A Nanobody for a SnoaL-like Domain

A histidine sits on a strand of our target, a SnoaL-like domain-containing protein, at a site it shares with tyrosines, an arginine and several acidic residues. The binder is a nanobody, numbered sequentially along its chain, as is the target. All structures and outcomes here are predictions from a structural model, plausible but untested by experiment.

Target sequence: MTNTGAAWLERYVRAWETNDPADIAEVFSEDAVYDYRPDGSDSVTGRDAIAADWAAEGDEPGTWTFEGSVLTESPGLVVVQGITRYPGHADYDNLWVVRLDDDGRATRFTEWCTERAG

Starting nanobody: QVQLQESGGGLVQAGGSLRLSCAASGRTSRIFYIGWFRKAPGKEREFVAAINWDSGRPYYADSVKGRFAFSRDNAKNTVYLQMNSLKPEDTAVYYCVALRPGARHFLIEKAYSYWGQGTQVTVSS

Predicted complex (target, then binder):
């Protein structure tokens, strides 16, 4: 089984930097589900809907940094742990659980995001 | 799908107090931060205060720190901005705002997906 977690993470960060639909299409499958909360209470379905959310609410280039890596992975499953920092602002601990298809695109992305103690 | 309704604005003399309220309804699971921006005549909209929806931890703009107190009702879905020691420069339309879990920049106007209609606060000298 080929391990593709680090490559997926690189594509995710690139799409985050660009907010380009072409980059987002390399990250998410067409029917991907994005869970903004782990209990599924705030979810978006479909790559086009994810791209629309990112376009409307996306971070401006140069206003954030991300330090993260693949914590663990197995076939079709990647767990990413990281920190998102916003200068002059609160920072966030991130845990992402990502289900991948055979093409290495996320079919489900679930985010735990916790404000770091300042 | 989140609706925000402000109340509590009005006219007050300098040094006075007002309490703004914002009631959130609809899919409140889509709220990560709720807060206030204000628009004064001839100025850009500016951040006033925000509160983490879950933890209740507040943040304030330097210009209001120590004078304004932001809190969430324990019964949920309503937040209060207690504005004390008001100054003429606090005169503005105050907007209740909320941002989704996917957005994190509570200082940045663009990050907020949900906006109330605004409530006027006027502080006379």
């Amino acid at each position: 089984m080929t391990n593709t977690g680090a490559a997926w993470l690189e594509r995710y960060v690139r799409a985050w930097e660009t907010n380009d639909p072409a980059d987002i299409a390399e990250v998410f499958s067409e029917d991907a589900v994005y869970d903004y909360r782990p209990d599924g209470s705030d979810s978006v379905t479909g790559r086009d809907a994810i791209a629309a959310d990112w376009a409307a609410e996306g971070d401006e280039p140069g206003t954030w940094t991300f330090e993260g890596s693949v914590l663990t992975e197995s076939p079709g499953l990647v767990v990413v742990q990281g920190i998102t920092r916003y200068p002059g602002h609160a920072d966030y601990d991130n845990l992402w659980v990502v289900r991948l298809d055979d093409d290495g695109r996320a079919t489900r992305f679930t985010e735990w995001c916790t404000e770091r103690a300042g | 799908q989140v609706q925000l309704q402000e109340s509590g604005g009005g006219l007050v003399q300098a040094g006075g107090s007002l309490r703004l309220s914002c009631a959130a309804s609809g899919r409140t699971s889509r709220i990560f931060y709720i807060g206030w921006f204000r628009k004064a005549p001839g100025k850009e909209r500016e951040f006033v205060a925000a509160i983490n929806w879950d933890s209740g931890r507040p943040y304030y703009a330097d210009s209001v720190k120590g004078r304004f107190a932001f809190s969430r009702d324990n019964a949920k879905n309503t937040v209060y901005l207690q504005m004390n020691s008001l100054k003429p420069e606090d005169t503005a339309v105050y907007y209740c705002v909320a941002l989704r879990p996917g957005a994190r920049h509570f200082l940045i106007e663009k990050a907020y997906s949900y906006w109330g209609q605004g409530t006027q606060v006027t502080v006379s000298s």

That histidine is target His89, and the nanobody approaches it with its third binding loop, CDR3. Every mutation is in the nanobody, and each mutant is compared with the baseline, the best design so far.

Problem: Take aspartate in place of Ser29 in CDR1, with glycine in place of His105 in CDR3. Is this a neutral change for binding?

Solution: No, it is predicted to be highly detrimental. In the baseline, the backbone of Ser29 hydrogen-bonds to target Arg37, and His105 rests on target Tyr86. The mutant has no reliable pose. Glycine removes a ring and loosens the backbone, but we cannot separate its effect from the aspartate's.

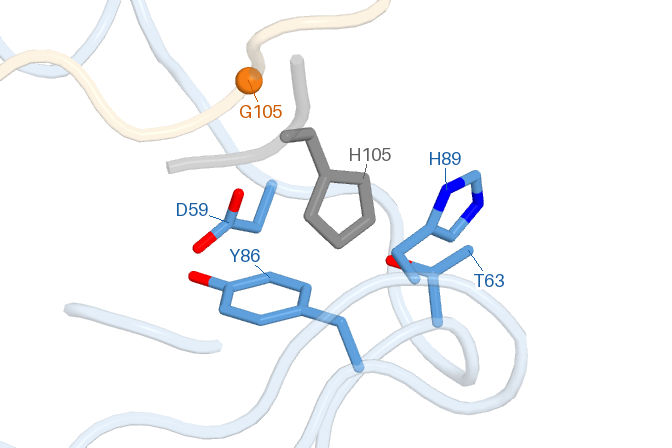
Glycine in place of His105 near target Asp59, Thr63, Tyr86 and His89, with the old side chain gray, the new residue orange and the target's residues blue. Only one of the repeated predictions is pictured each time, with dashes for its possible hydrogen bonds; only those that persist from model to model count as bonds in the text.

Problem: With tryptophan in place of Asp54 in CDR2, does the nanobody become less sticky?

Solution: Yes, much less sticky in the model. Asp54 only grazes target Arg37, whereas tryptophan lies against it. Binder Arg57 gains a hydrogen bond to the backbone of target Arg116, but binder Ser29 and Ile31 lose their backbone bonds to Arg37. The large ring seems to disturb the way CDR1 holds that arginine.

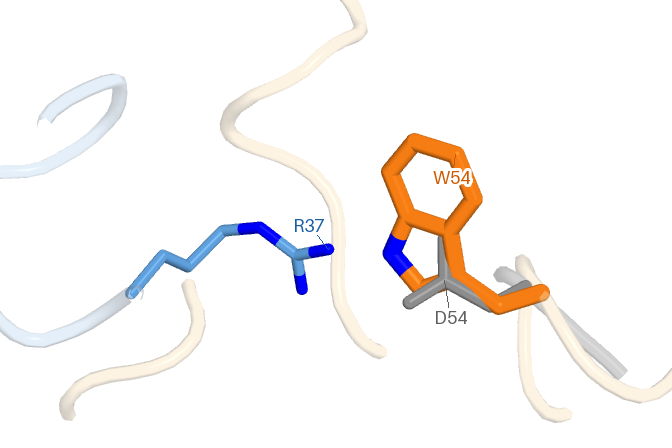
Tryptophan in place of Asp54, beside target Arg37.

Problem: Does aspartate in place of His105 make the nanobody bind better?

Solution: No, predicted binding is far worse. The aspartate gives up histidine's packing on target Tyr86 and just brushes target His89. Binder Arg57 again reaches target Arg116, but binder Arg104 and Phe106 lose their backbone hydrogen bonds to His89. A short, negative side chain probably fits poorly between aromatic rings and near target Asp59.

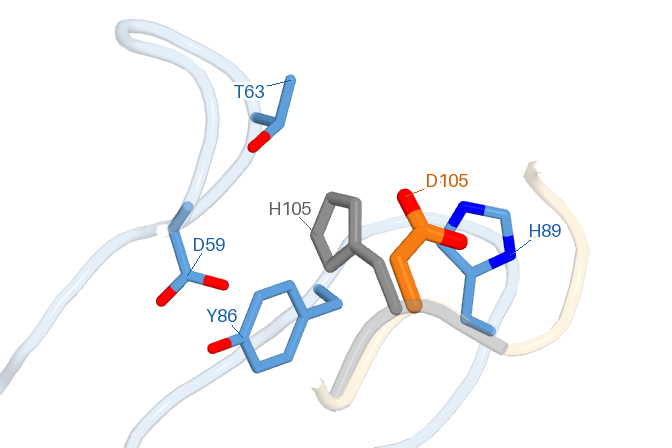
Aspartate in place of His105, with target Asp59, Thr63, Tyr86 and His89.

Problem: Does isoleucine in place of Asp54 reduce affinity?

Solution: Yes, it sharply reduces predicted affinity, and the model cannot place the mutant with confidence. Aspartate's light touch on target Arg37 hardly explains so large an effect, though a small acid plausibly suits an arginine neighbor better than a hydrophobic group does.

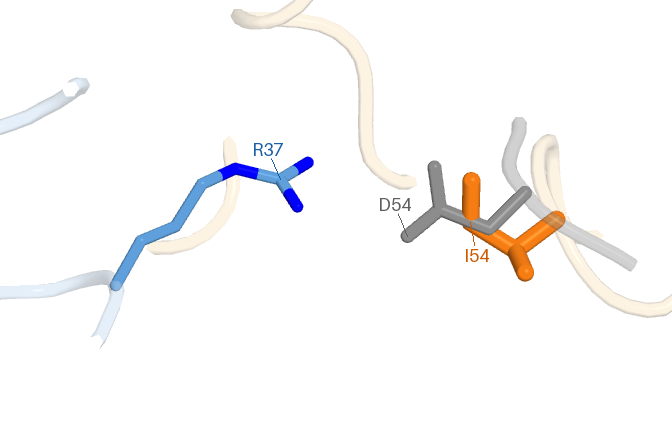
Isoleucine in place of Asp54, beside target Arg37.

Problem: We introduce tyrosine in place of Phe32 in CDR1 and glycine in place of Arg104 in CDR3. What happens to binding?

Solution: Computed binding falls steeply, and no dependable pose emerges. Phe32 normally sits against target Tyr92. Arg104 lies on target Tyr86, Tyr92 and Cys113, forms a salt bridge with Glu111, and bonds through its backbone to His89 and Tyr92. Deleting that side chain looks costly, but the added hydroxyl at position 32 may also matter.

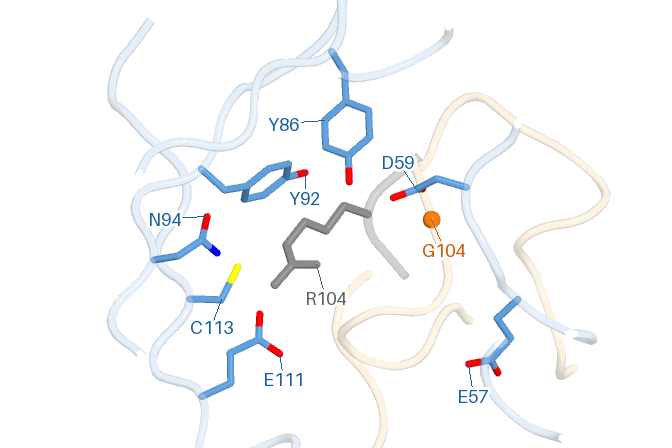
Glycine in place of Arg104, with the mutant laid onto the earlier design's pose, near target Tyr86, Tyr92, Glu111 and Cys113.

Problem: Is tyrosine in place of Leu107 in CDR3 better, worse or the same as the baseline?

Solution: Far worse, by prediction. Both side chains pack against target His89, and binder His105 gains a hydrogen bond to target Asp59. However, binder Arg104 and Phe106 lose their backbone bonds to His89, and binder Lys110 loses its salt bridge with target Glu60. The rigid ring may push the loop out of position.

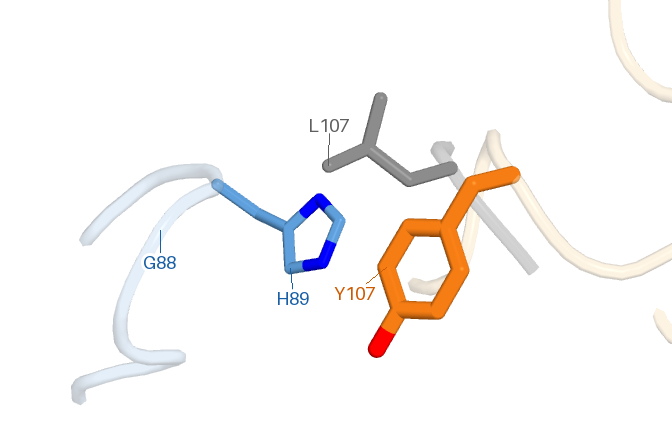
Tyrosine in place of Leu107, with target Gly88 and His89.

Problem: Is glutamate in place of Ile108 in CDR3 neutral for binding?

Solution: No, it is predicted to be beneficial. Ile108 makes no lasting contact, and glutamate only skims target His89. The larger changes lie elsewhere: binder His105 now packs on target Asp59 and hydrogen-bonds to it and to Thr63, while binder Arg104 loses its backbone bonds to target His89 and Tyr92 and its contact with Cys113. The benefit may come from the loop resettling. This mutant becomes the baseline.

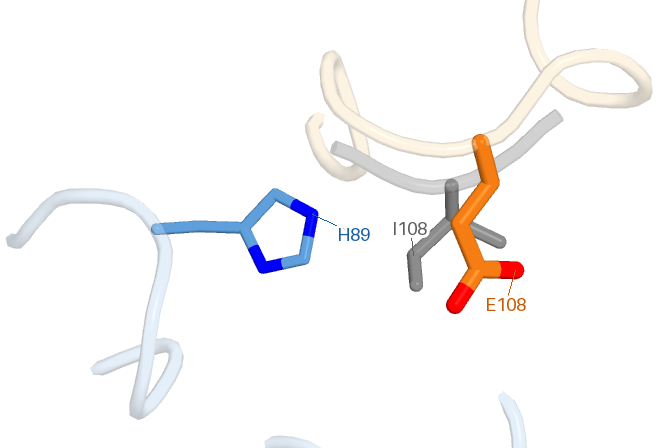
Glutamate in place of Ile108, beside target His89.

Problem: With glutamate in place of Asp54 and tyrosine in place of Ser113 in CDR3, does the nanobody become less sticky?

Solution: Yes, it is expected to be far less sticky, and its pose is uncertain. In the current baseline, Asp54 forms a salt bridge with target Arg37, and Ser113 hydrogen-bonds to target Glu57 on a helix. Both replacements are longer and could spoil these pairings, but neither is tested alone.

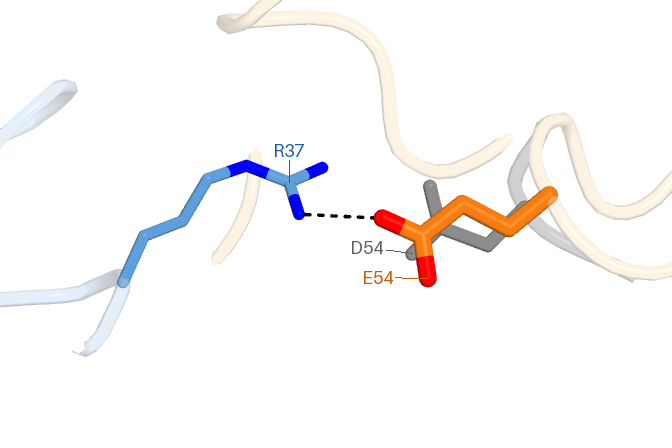
Glutamate in place of Asp54, beside target Arg37.

Problem: Do aspartate in place of Arg104 and glycine in place of Leu107 improve binding?

Solution: No, modelled binding is much worse, with no convincing pose. Arg104 covers target Tyr86 and Tyr92 and pairs with Glu111, while Leu107 holds target His89 through packing and a backbone bond. Aspartate reverses a charge in acidic surroundings, and glycine removes a packing surface. Either could be responsible.

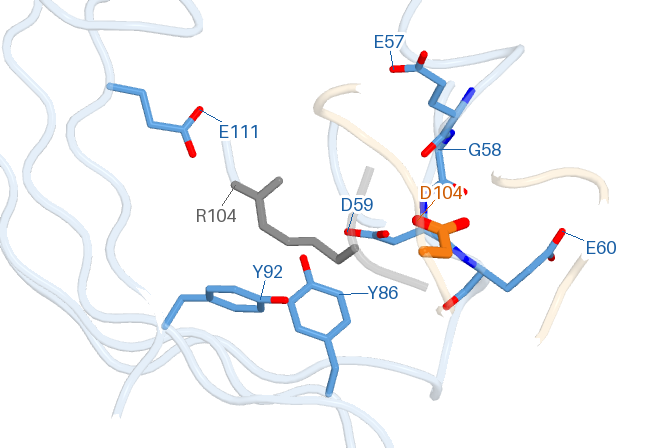
Aspartate in place of Arg104, with the mutant laid onto the earlier design's pose, near target Glu57, Asp59, Tyr86, Tyr92 and Glu111.

Problem: Does tyrosine in place of Phe106 in CDR3 reduce affinity?

Solution: Yes, predicted affinity drops. Tyrosine keeps phenylalanine's contact with target His89, adds packing on Ala90 and hydrogen-bonds to that alanine's backbone. Binder Asn52 also gains packing on target Glu115. These contacts do not explain the decline, a reminder that extra contacts need not help.

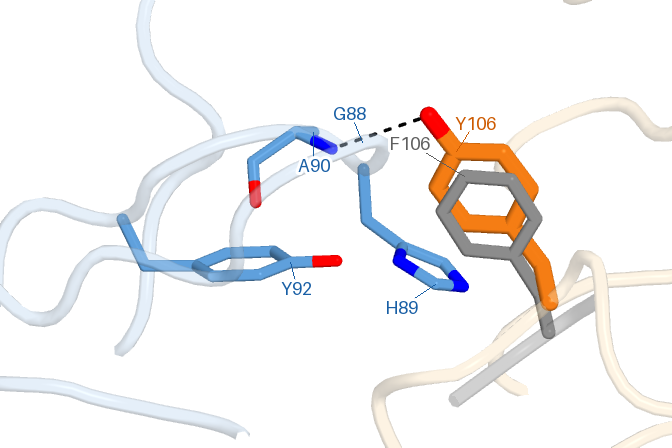
Tyrosine in place of Phe106, with target Gly88, His89, Ala90 and Tyr92.

Problem: Suppose we put lysine in place of His105 and methionine in place of Leu107. What happens to binding?

Solution: Predicted binding increases. Lysine keeps histidine's hydrogen bond to target Thr63 and its packing on Thr63, Tyr86 and His89, while trading the Asp59 contacts for a bond to the backbone of target Gly58. Methionine preserves leucine's packing and backbone bond at His89. Flexible chains may fit well here, and a positive charge should suit the nearby acids, but the credit belongs to the pair. Both mutations enter the baseline.

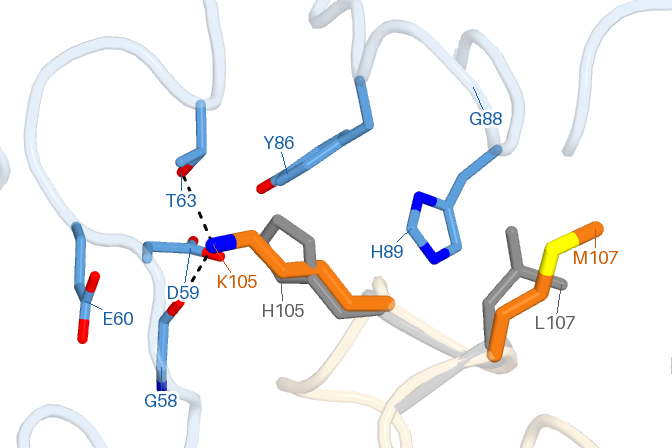
Lysine in place of His105 and methionine in place of Leu107, with target Gly58, Asp59, Thr63, Tyr86 and His89.

Problem: With asparagine in place of Pro101 and histidine in place of Arg104, both in CDR3, is the mutant better, worse or the same?

Solution: Better, according to the model. Asparagine retains proline's packing on target Tyr36 and adds a hydrogen bond to target Asp42. Histidine gives up arginine's salt bridge with target Glu111, but stays against Tyr86 and Tyr92 and hydrogen-bonds to Tyr86. Covering the tyrosines may therefore matter more than carrying a positive charge, although the two effects cannot be separated. Both mutations are carried forward.

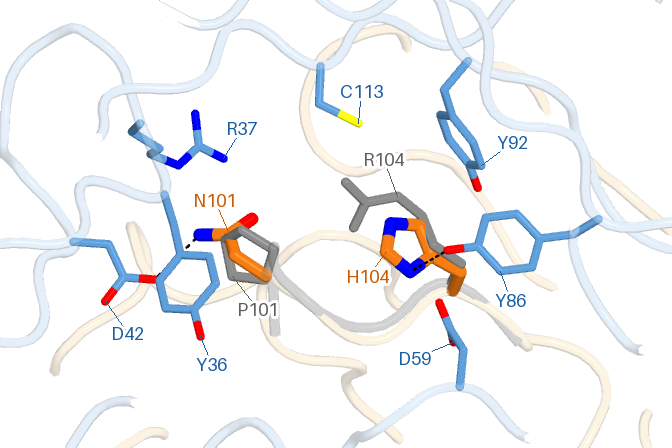
Asparagine in place of Pro101 and histidine in place of Arg104, with target Tyr36, Asp42, Tyr86 and Tyr92.

Problem: Is tryptophan in place of Phe32 a neutral change?

Solution: No, it is computed to be very detrimental. Tryptophan still meets target Tyr92 and also reaches Cys113. But binder Arg100 loses its packing on target Asp53 and its bond to that residue's backbone, and binder His104 loses its bond to target Tyr86. The bigger ring probably crowds CDR3.

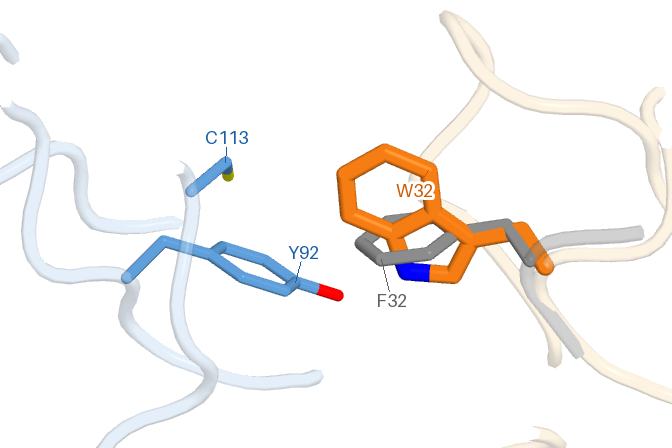
Tryptophan in place of Phe32, with target Tyr92 and Cys113.

Problem: With proline in place of Lys105, does the nanobody become less sticky?

Solution: Yes, far less in the prediction. Lysine hydrogen-bonds to target Thr63 and lies along Thr63, Tyr86 and His89. Proline makes only glancing contact with target Gly88 and His89. Like glycine and aspartate at this position, it probably lacks the reach, and it also restricts the backbone.

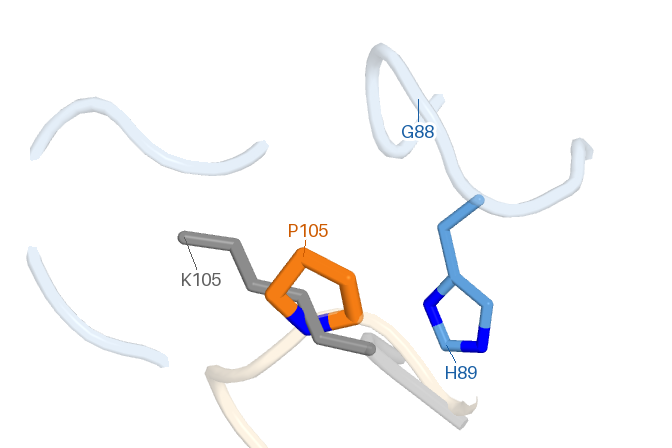
Proline in place of Lys105, with the old binder laid onto the new pose, near target Gly88 and His89.

Problem: Does arginine in place of Tyr33 in CDR1 improve binding?

Solution: No, predicted binding is far weaker, and the model finds no trustworthy pose. Tyr33 packs against target Tyr92 and hydrogen-bonds to both Tyr92 and Glu115. Arginine could in principle pair with that glutamate, but it apparently cannot replace a ring that positions a hydroxyl between two partners.

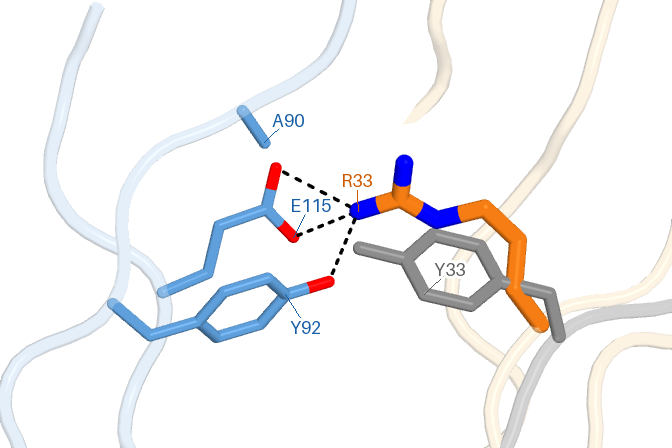
Arginine in place of Tyr33, with target Ala90, Tyr92 and Glu115.

The best design overall carries Asn101, His104, Lys105, Met107 and Glu108, all in CDR3. It is predicted to bind far better than the starting nanobody, with a confidently modelled interface.

Final nanobody: QVQLQESGGGLVQAGGSLRLSCAASGRTSRIFYIGWFRKAPGKEREFVAAINWDSGRPYYADSVKGRFAFSRDNAKNTVYLQMNSLKPEDTAVYYCVALRNGAHKFMEEKAYSYWGQGTQVTVSS

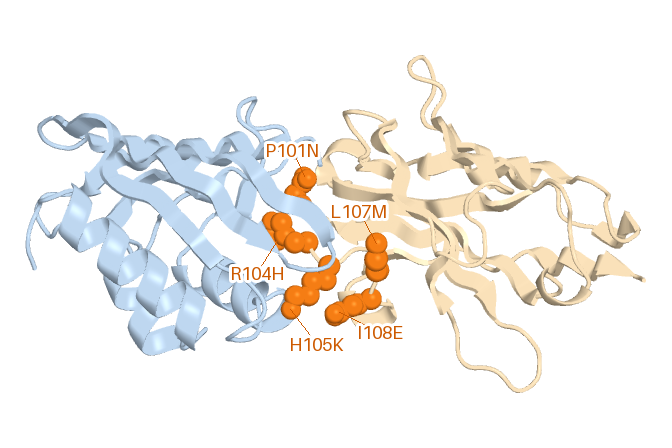
The whole final complex, with the target pale blue, the binder pale orange and the side chains that differ from the start as orange spheres.

What, then, does this target want? The predictions favor close cover of its aromatic residues. Binder Phe32, Tyr33 and His104 meet target Tyr92, with His104 also bonding to Tyr86. Around target His89, they favor a long, hydrogen-bonding side chain at binder position 105, phenylalanine at 106, a flexible aliphatic chain at 107 and glutamate at 108.

Polar partners surround this center. Target Arg37 takes backbone bonds from binder Ser29 and Ile31 and a salt bridge from Asp54. Target Glu115 is held by binder Tyr33, Asn52, Arg57 and Tyr59. Among the other target acids, Asp42 pairs with binder Arg27, Arg30 and Asn101, Asp53 and Glu57 with binder Arg100, and Glu60 with binder Lys110.

The predictions argue against larger rings at binder positions 32, 106 and 107, hydrophobic replacements for Asp54, arginine at 33, and short side chains at 105. Glycine or aspartate at 104 is also suspect, though each appears only alongside another mutation. Throughout, they favor judging a side chain by what happens to its neighbors' contacts as well as its own.